Mutating a nanobody against a DUF2116 family Zn-ribbon domain-containing protein

Target, from Bacteroidota: MEKKTCLNCGAPVQGRADKKFCDDQCRNNYNYKQYADNSNFMRRINHRLKKNRNILESLIPSGEDMTKTPKDRLMREGFDFVYFTHTYETKKGAVYHFCYDYGYLALEGDWYLIVKRKES

Starting nanobody, numbered sequentially: QVQLVESGGGLVQPGGSLRLSCVASGFTDDTILMNWFRQAPGKEREFVAGVEVVFGSTYYADSVKGRFTVSRDDAKNTVYLQMNSLKPEDTGVYYCKREGLRPKDNLWGQGTQVTVSS

This is the structural model for those sequences.
Amino acid sequence: MEKKTCLNCGAPVQGRADKKFCDDQCRNNYNYKQYADNSNFMRRINHRLKKNRNILESLIPSGEDMTKTPKDRLMREGFDFVYFTHTYETKKGAVYHFCYDYGYLALEGDWYLIVKRKES
Amino acid sequence: QVQLVESGGGLVQPGGSLRLSCVASGFTDDTILMNWFRQAPGKEREFVAGVEVVFGSTYYADSVKGRFTVSRDDAKNTVYLQMNSLKPEDTGVYYCKREGLRPKDNLWGQGTQVTVSS
């Protein structure tokens, strides 16, 4: 017969077969740890998005709202094309990808158009 | 058929100003960029200034920053180039270029002459 143990502290648990925790404190602590792990995952994703946004911002000359850059330069800056927040599609099918308020659009020849969206 | 027509060129003294217009006529595809280029005699066309038409972002060649301004009037399908503090080096034929995603979507105007001379 296998002894039942608390999912949080590992201490023996007595009672009904479906009892998973010693008490409410252990249950609350276990649930908090699960929430914290999820928050850390989301924080790592947002870090990558913010890094991408900052790269796009850095490529636009001071006092301007757009630039063109070759894909190789984005890659050298560490830009990660997997991470974007949303897209904007024109009626002809051009797709801008945005990292928050900065966007990028693929052009021919492995060039990208970088734009800053001025949205209120 | 889509056409681009530039206007507003002319003869002007150094330090003067001109405003160029580029009017798109005919059926208009989804445009991504509207750019101005210029060409001095015996030289290649060079980029001057441009605008991304979906979000209105602008950019400029270093040689014209602070002196030239691009603007648009969407109701008139017109892009403007306001040229201030003109220099003899700004002399040339100014071309409007419309760019889409693919080379075959690109279109040049016929150009307008700008001459900066005493």

All structures and binding effects here are model predictions, so experiments could show something different.

1. If the binder is given L33W, it is predicted to bind the target worse. The model cannot place the nanobody reliably with either leucine or the bulkier tryptophan in this CDR1 position, so contacts offer no explanation. The starting design remains the incumbent.

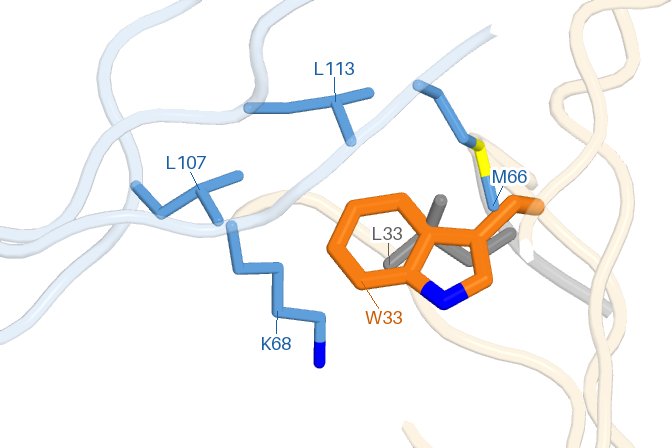
L33W near target Met66, Lys68, Leu107 and Leu113, with the old side chain gray, the new one orange and target residues blue. In every panel, a dashed line is a polar contact in that particular model; some don't hold up in repeat predictions, and the text doesn't count them.

2. Predicted binding after F55T and T58H deteriorates. The pair trades an aromatic ring for a small polar group and threonine for histidine, both in CDR2. The pose stays uncertain, and neither mutation is kept.

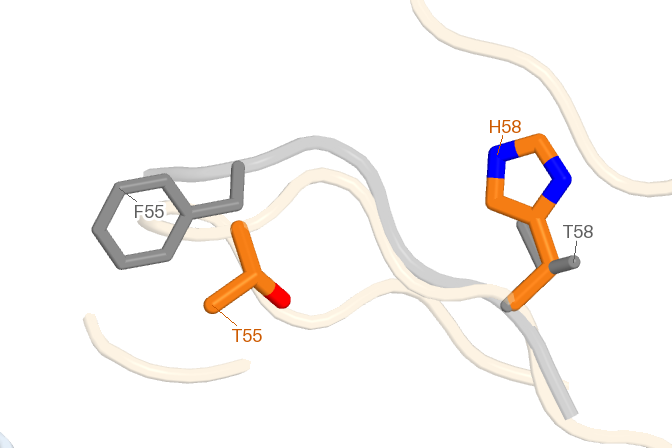
F55T and T58H, with the old binder laid onto the new pose and no target residue close enough to draw.

3. For F55R with Y59W, the model expects binding to fall. CDR2 gains a positive charge and a larger ring, but there is still no dependable pose to interpret. Both are dropped.

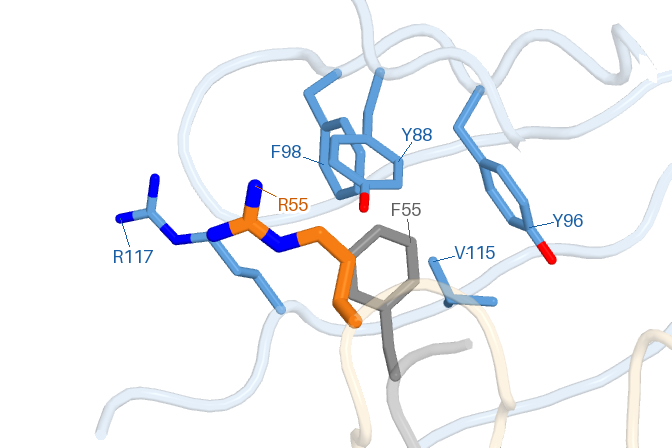
F55R beside target Tyr88, Tyr96, Phe98, Val115 and Arg117.

4. Per the model, D30E with V54Y probably boosts affinity greatly. A well-defined complex appears. In CDR1, Glu30 hydrogen-bonds to target Thr90 and rests against Ala94, while in CDR2, Tyr54 lies against target Tyr88, Thr90 and Tyr96. A ring plausibly covers this aromatic strand surface better than valine, though the longer glutamate may matter too. This becomes the incumbent.

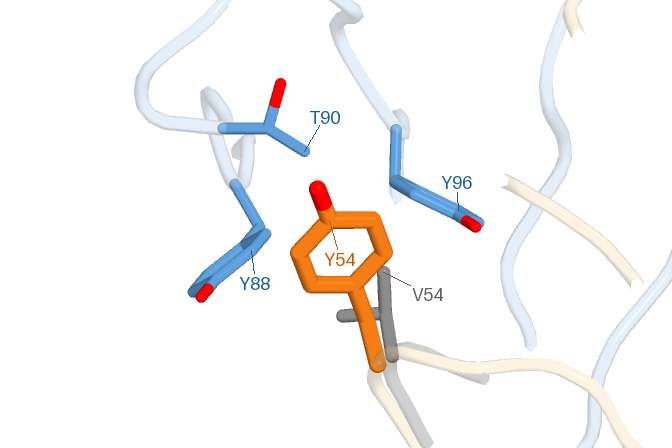
V54Y with target Tyr88, Thr90 and Tyr96.

5. Given S57G and T58H, the binder is expected to bind about as well as before. Binder Ser57 touches target Asp65, Met66 and Val115 and hydrogen-bonds to the backbone of Asp65 and Lys116, whereas glycine only grazes Asp65 and Met66. His58 preserves the main-chain bond to Asp65, and binder Phe55 picks up target Val115, which may compensate. The incumbent stays.

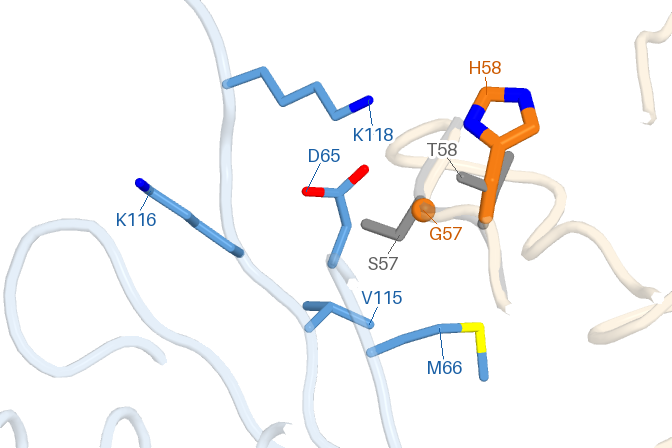
S57G and T58H near target Asp65, Met66, Val115, Lys116 and Lys118.

6. Modelled binding after T58I weakens, so it is discarded. Isoleucine loses the main-chain hydrogen bond to target Asp65 that both threonine and histidine make. Binder Tyr60 also loses its backbone bond to target Glu64, and binder Asp62 ends up near that same acid. A purely greasy side chain seems to unsettle this acidic loop's pairing with the binder.

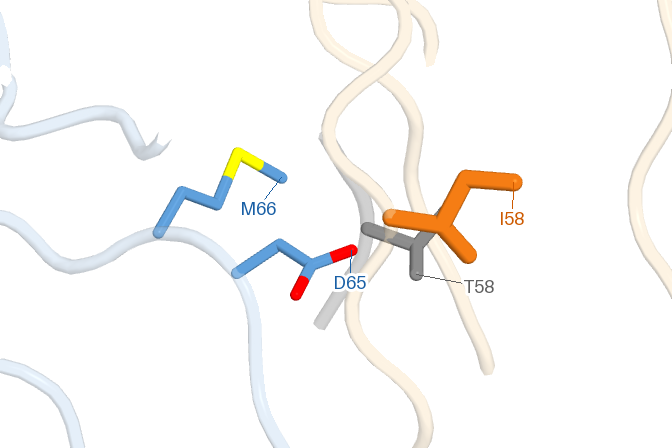
T58I beside target Asp65 and Met66.

7. For F55L with T58N, the model expects binding to fall sharply. In the incumbent, Phe55 nestles among target Tyr88, Tyr96, Phe98 and Arg117, and Thr58 bonds to Asp65. The variant has no reliable pose and is dropped. Losing the ring from that aromatic cluster is a plausible cause, but Asn58 could contribute.

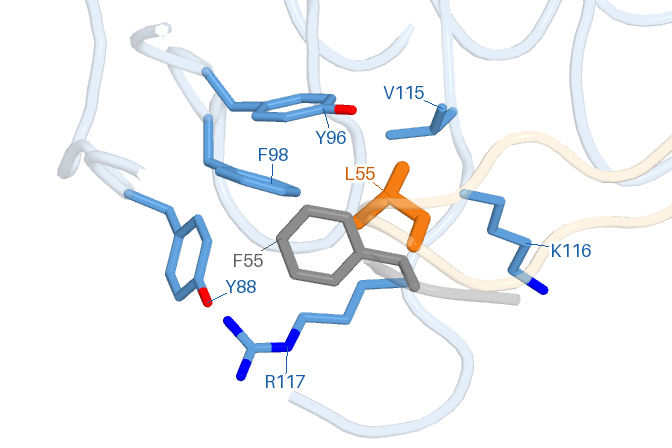
F55L, laid onto the earlier pose, with target Tyr88, Tyr96, Phe98, Val115 and Arg117.

8. Per the model, I32G with P103V probably lowers affinity a great deal. Binder Ile32 makes hydrophobic contact with target Leu105, while glycine merely brushes Tyr96. In CDR3, Val103 replaces proline's contact with target Glu108 by a backbone hydrogen bond. CDR1 finds new contacts, but binder Tyr54 leaves target Tyr88. Lost packing and floppier loops could both be responsible, and neither mutation is kept.

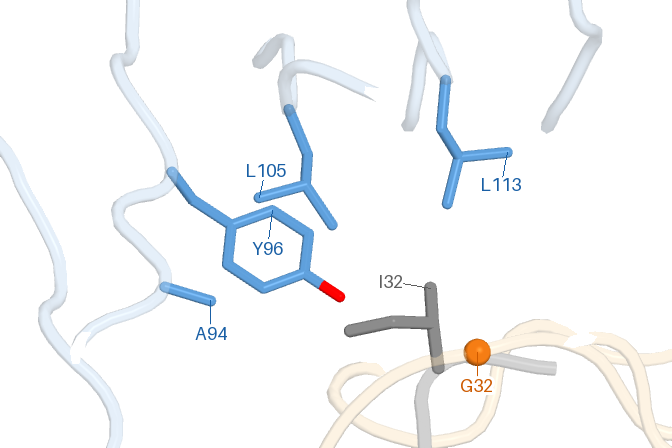
I32G near target Ala94, Tyr96, Leu105 and Leu113.

9. With L33I and R102S, the binder is predicted to bind better. Ile33 keeps leucine's contact with target Leu113 but gives up Met66, which binder Glu52 now touches. In CDR3, Arg102 lies against target Glu108 without a salt bridge, whereas Ser102 adds a hydrogen bond to it. A short donor may fit better there, although the two mutations are not separated. This is the new incumbent.

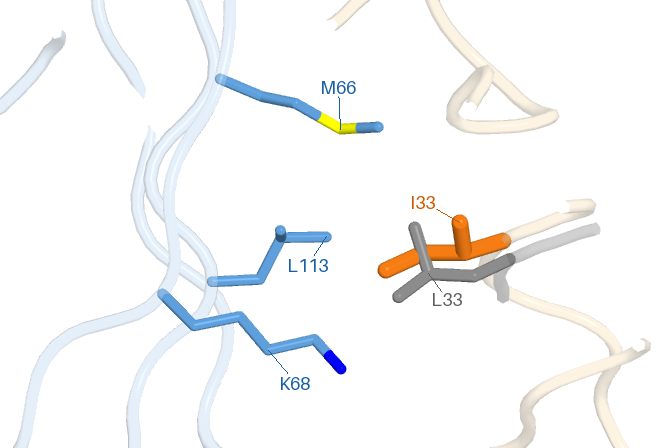
L33I with target Met66, Lys68 and Leu113.

10. Predicted binding after S57G alone remains comparable. Glycine again forfeits target Val115 and the bond to the Lys116 backbone. Binder Ile33 gains target Met66, while CDR1 loses hydrogen bonds to target Thr90 and Lys92. The serine side chain appears dispensable, but the incumbent is unchanged.

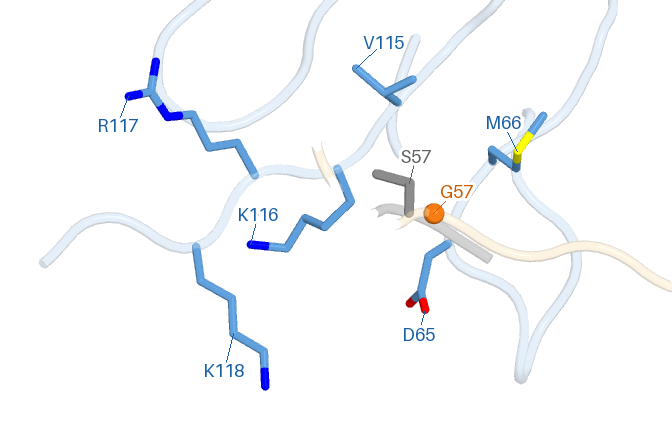
S57G near target Asp65, Met66, Val115 and Lys116.

11. For I33F, the model expects binding to drop steeply. Binder Ile33 sits against target Leu113, and with phenylalanine the model can no longer settle on a pose. Together with the earlier tryptophan, this suggests room for an aliphatic side chain but not a ring. Ile33 stays.

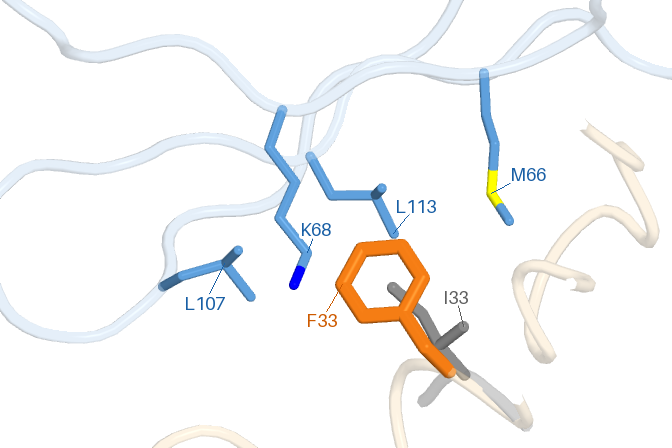
I33F, laid onto the earlier pose, with target Met66, Lys68, Leu107 and Leu113.

12. Per the model, Y59L probably raises affinity. Leucine touches the same target residues as tyrosine, Glu64 and Met66. Nearby, binder Phe55 gains a main-chain bond with target Lys118 and binder Thr58 another bond to Asp65, while CDR1 loses hydrogen bonds to target Thr90 and Lys92. The smaller side chain may let CDR2 seat more snugly. This variant takes over as incumbent.

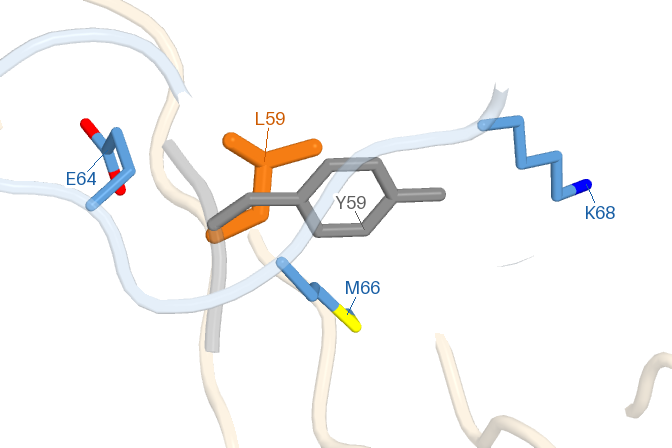
Y59L beside target Glu64, Met66 and Lys68.

13. If given G50D and Y54I, the binder is expected to bind far worse. The pose becomes unreliable. The pair puts a charge where binder Gly50 skims target Met66 and removes the ring lying on target Tyr88, Thr90 and Tyr96. Either could do the damage, and both are dropped.

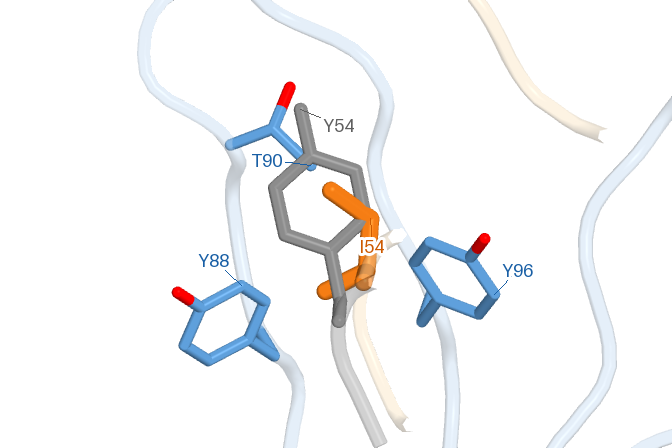
Y54I with target Tyr88, Thr90 and Tyr96.

14. Modelled binding after I33L and N106D is about the same. Leu33 holds target Leu113 and regains Met66, and binder position 106 has no lasting target contact as either residue. Leucine and isoleucine look interchangeable, which hints that Ser102 drove the gain in round 9, without proving it. The incumbent stands.

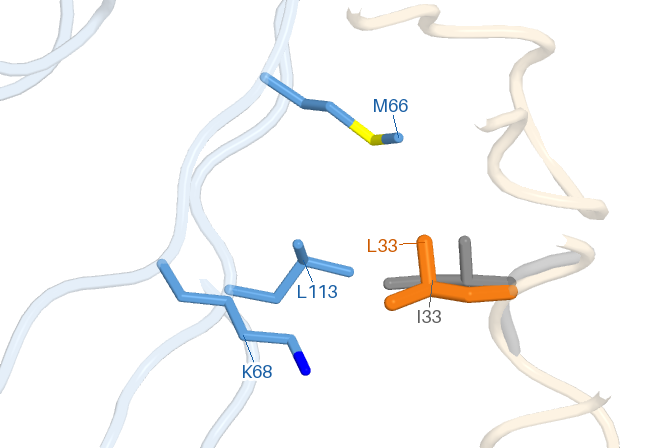
I33L with target Met66, Lys68 and Leu113.

15. For E99D, the model expects binding to hold. Either acid in this CDR3 position forms a salt bridge with target Lys68, whose flexible side chain presumably absorbs the difference in length. Glu99 is retained.

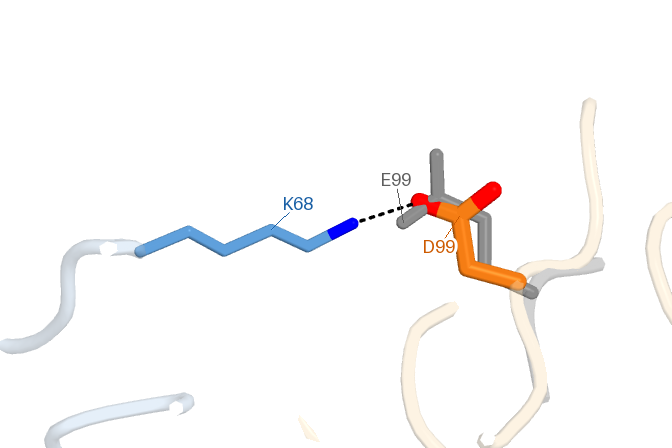
E99D beside target Lys68.

16. Per the model, S57D probably lowers affinity severely. Aspartate keeps serine's bond to the target Lys116 backbone but puts a negative charge next to target Asp65. Despite some gains in CDR1, the bonds CDR2 acquired in round 12 disappear. Since glycine is tolerated, charge repulsion is a likelier cause than the loss of serine. The mutation is dropped.

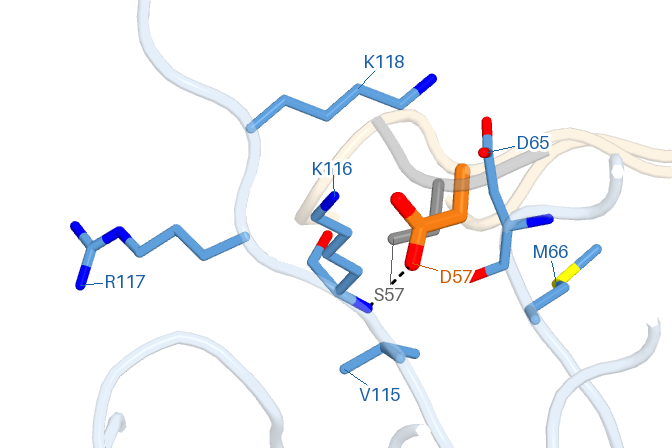
S57D near target Asp65, Met66, Val115 and Lys116.

17. With E52L, the binder is predicted to bind much worse. Binder Glu52 hydrogen-bonds to target Tyr96 and lies against it and Val115. Leucine touches Met66 and Val115 but cannot make that bond. Binder Tyr54 also loses Tyr96, and binder Ile33 loses target Leu113, so the glutamate may help align its neighbors. Glu52 stays.

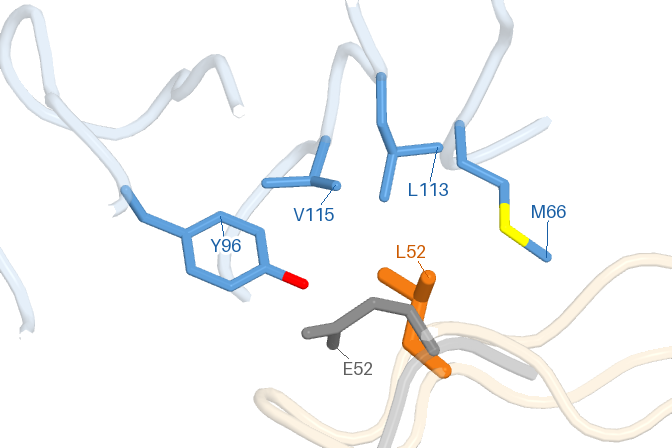
E52L with target Met66, Tyr96, Leu113 and Val115.

18. Predicted binding after G50L deteriorates badly, and it is not kept. Binder Gly50 only just reaches target Met66, and leucine leaves no trustworthy pose. As the aspartate variant also lost its pose, there may be no room for a side chain, either against the target or within the nanobody.

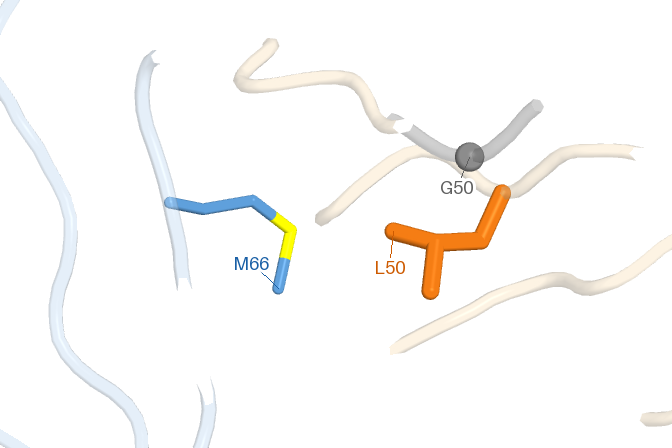
G50L beside target Met66.

The best design overall is the incumbent from round 12, carrying D30E, L33I, V54Y, Y59L and R102S. It has a confidently modelled interface and is predicted to bind far better than the start.

Final sequence: QVQLVESGGGLVQPGGSLRLSCVASGFTDETIIMNWFRQAPGKEREFVAGVEVYFGSTLYADSVKGRFTVSRDDAKNTVYLQMNSLKPEDTGVYYCKREGLSPKDNLWGQGTQVTVSS

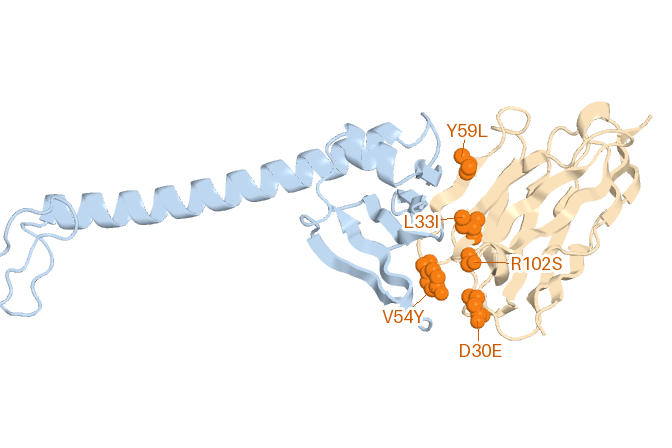
The final complex, with the target pale blue, the binder pale orange and side chains that differ from the start as orange spheres.

The predictions favor a CDR2 that covers the target's aromatic patch at Tyr88, Tyr96 and Phe98, using rings at binder positions 54 and 55 and a hydrogen bond from Glu52 to Tyr96. The case for the rings rests on paired mutations. Along the target's Glu64–Met66 stretch, they favor a small neutral residue at binder position 57, a polar one that preserves the backbone pairing at 58, and leucine over tyrosine at 59.

Elsewhere, the favored design sets aliphatic side chains at binder positions 32 and 33 against target Leu105 and Leu113. Binder Glu30 pairs with target Lys92, either acid at 99 pairs with Lys68, and Ser102 bonds to Glu108. Framework Lys65 and Arg72 add salt bridges to target Glu64 and Glu119, though neither was varied.

By these predictions, the things to avoid in the binder are a ring at 33, replacing Gly50 with something bulky, leucine at 52, isoleucine at 58, and an acid at 57 next to the target's Asp65.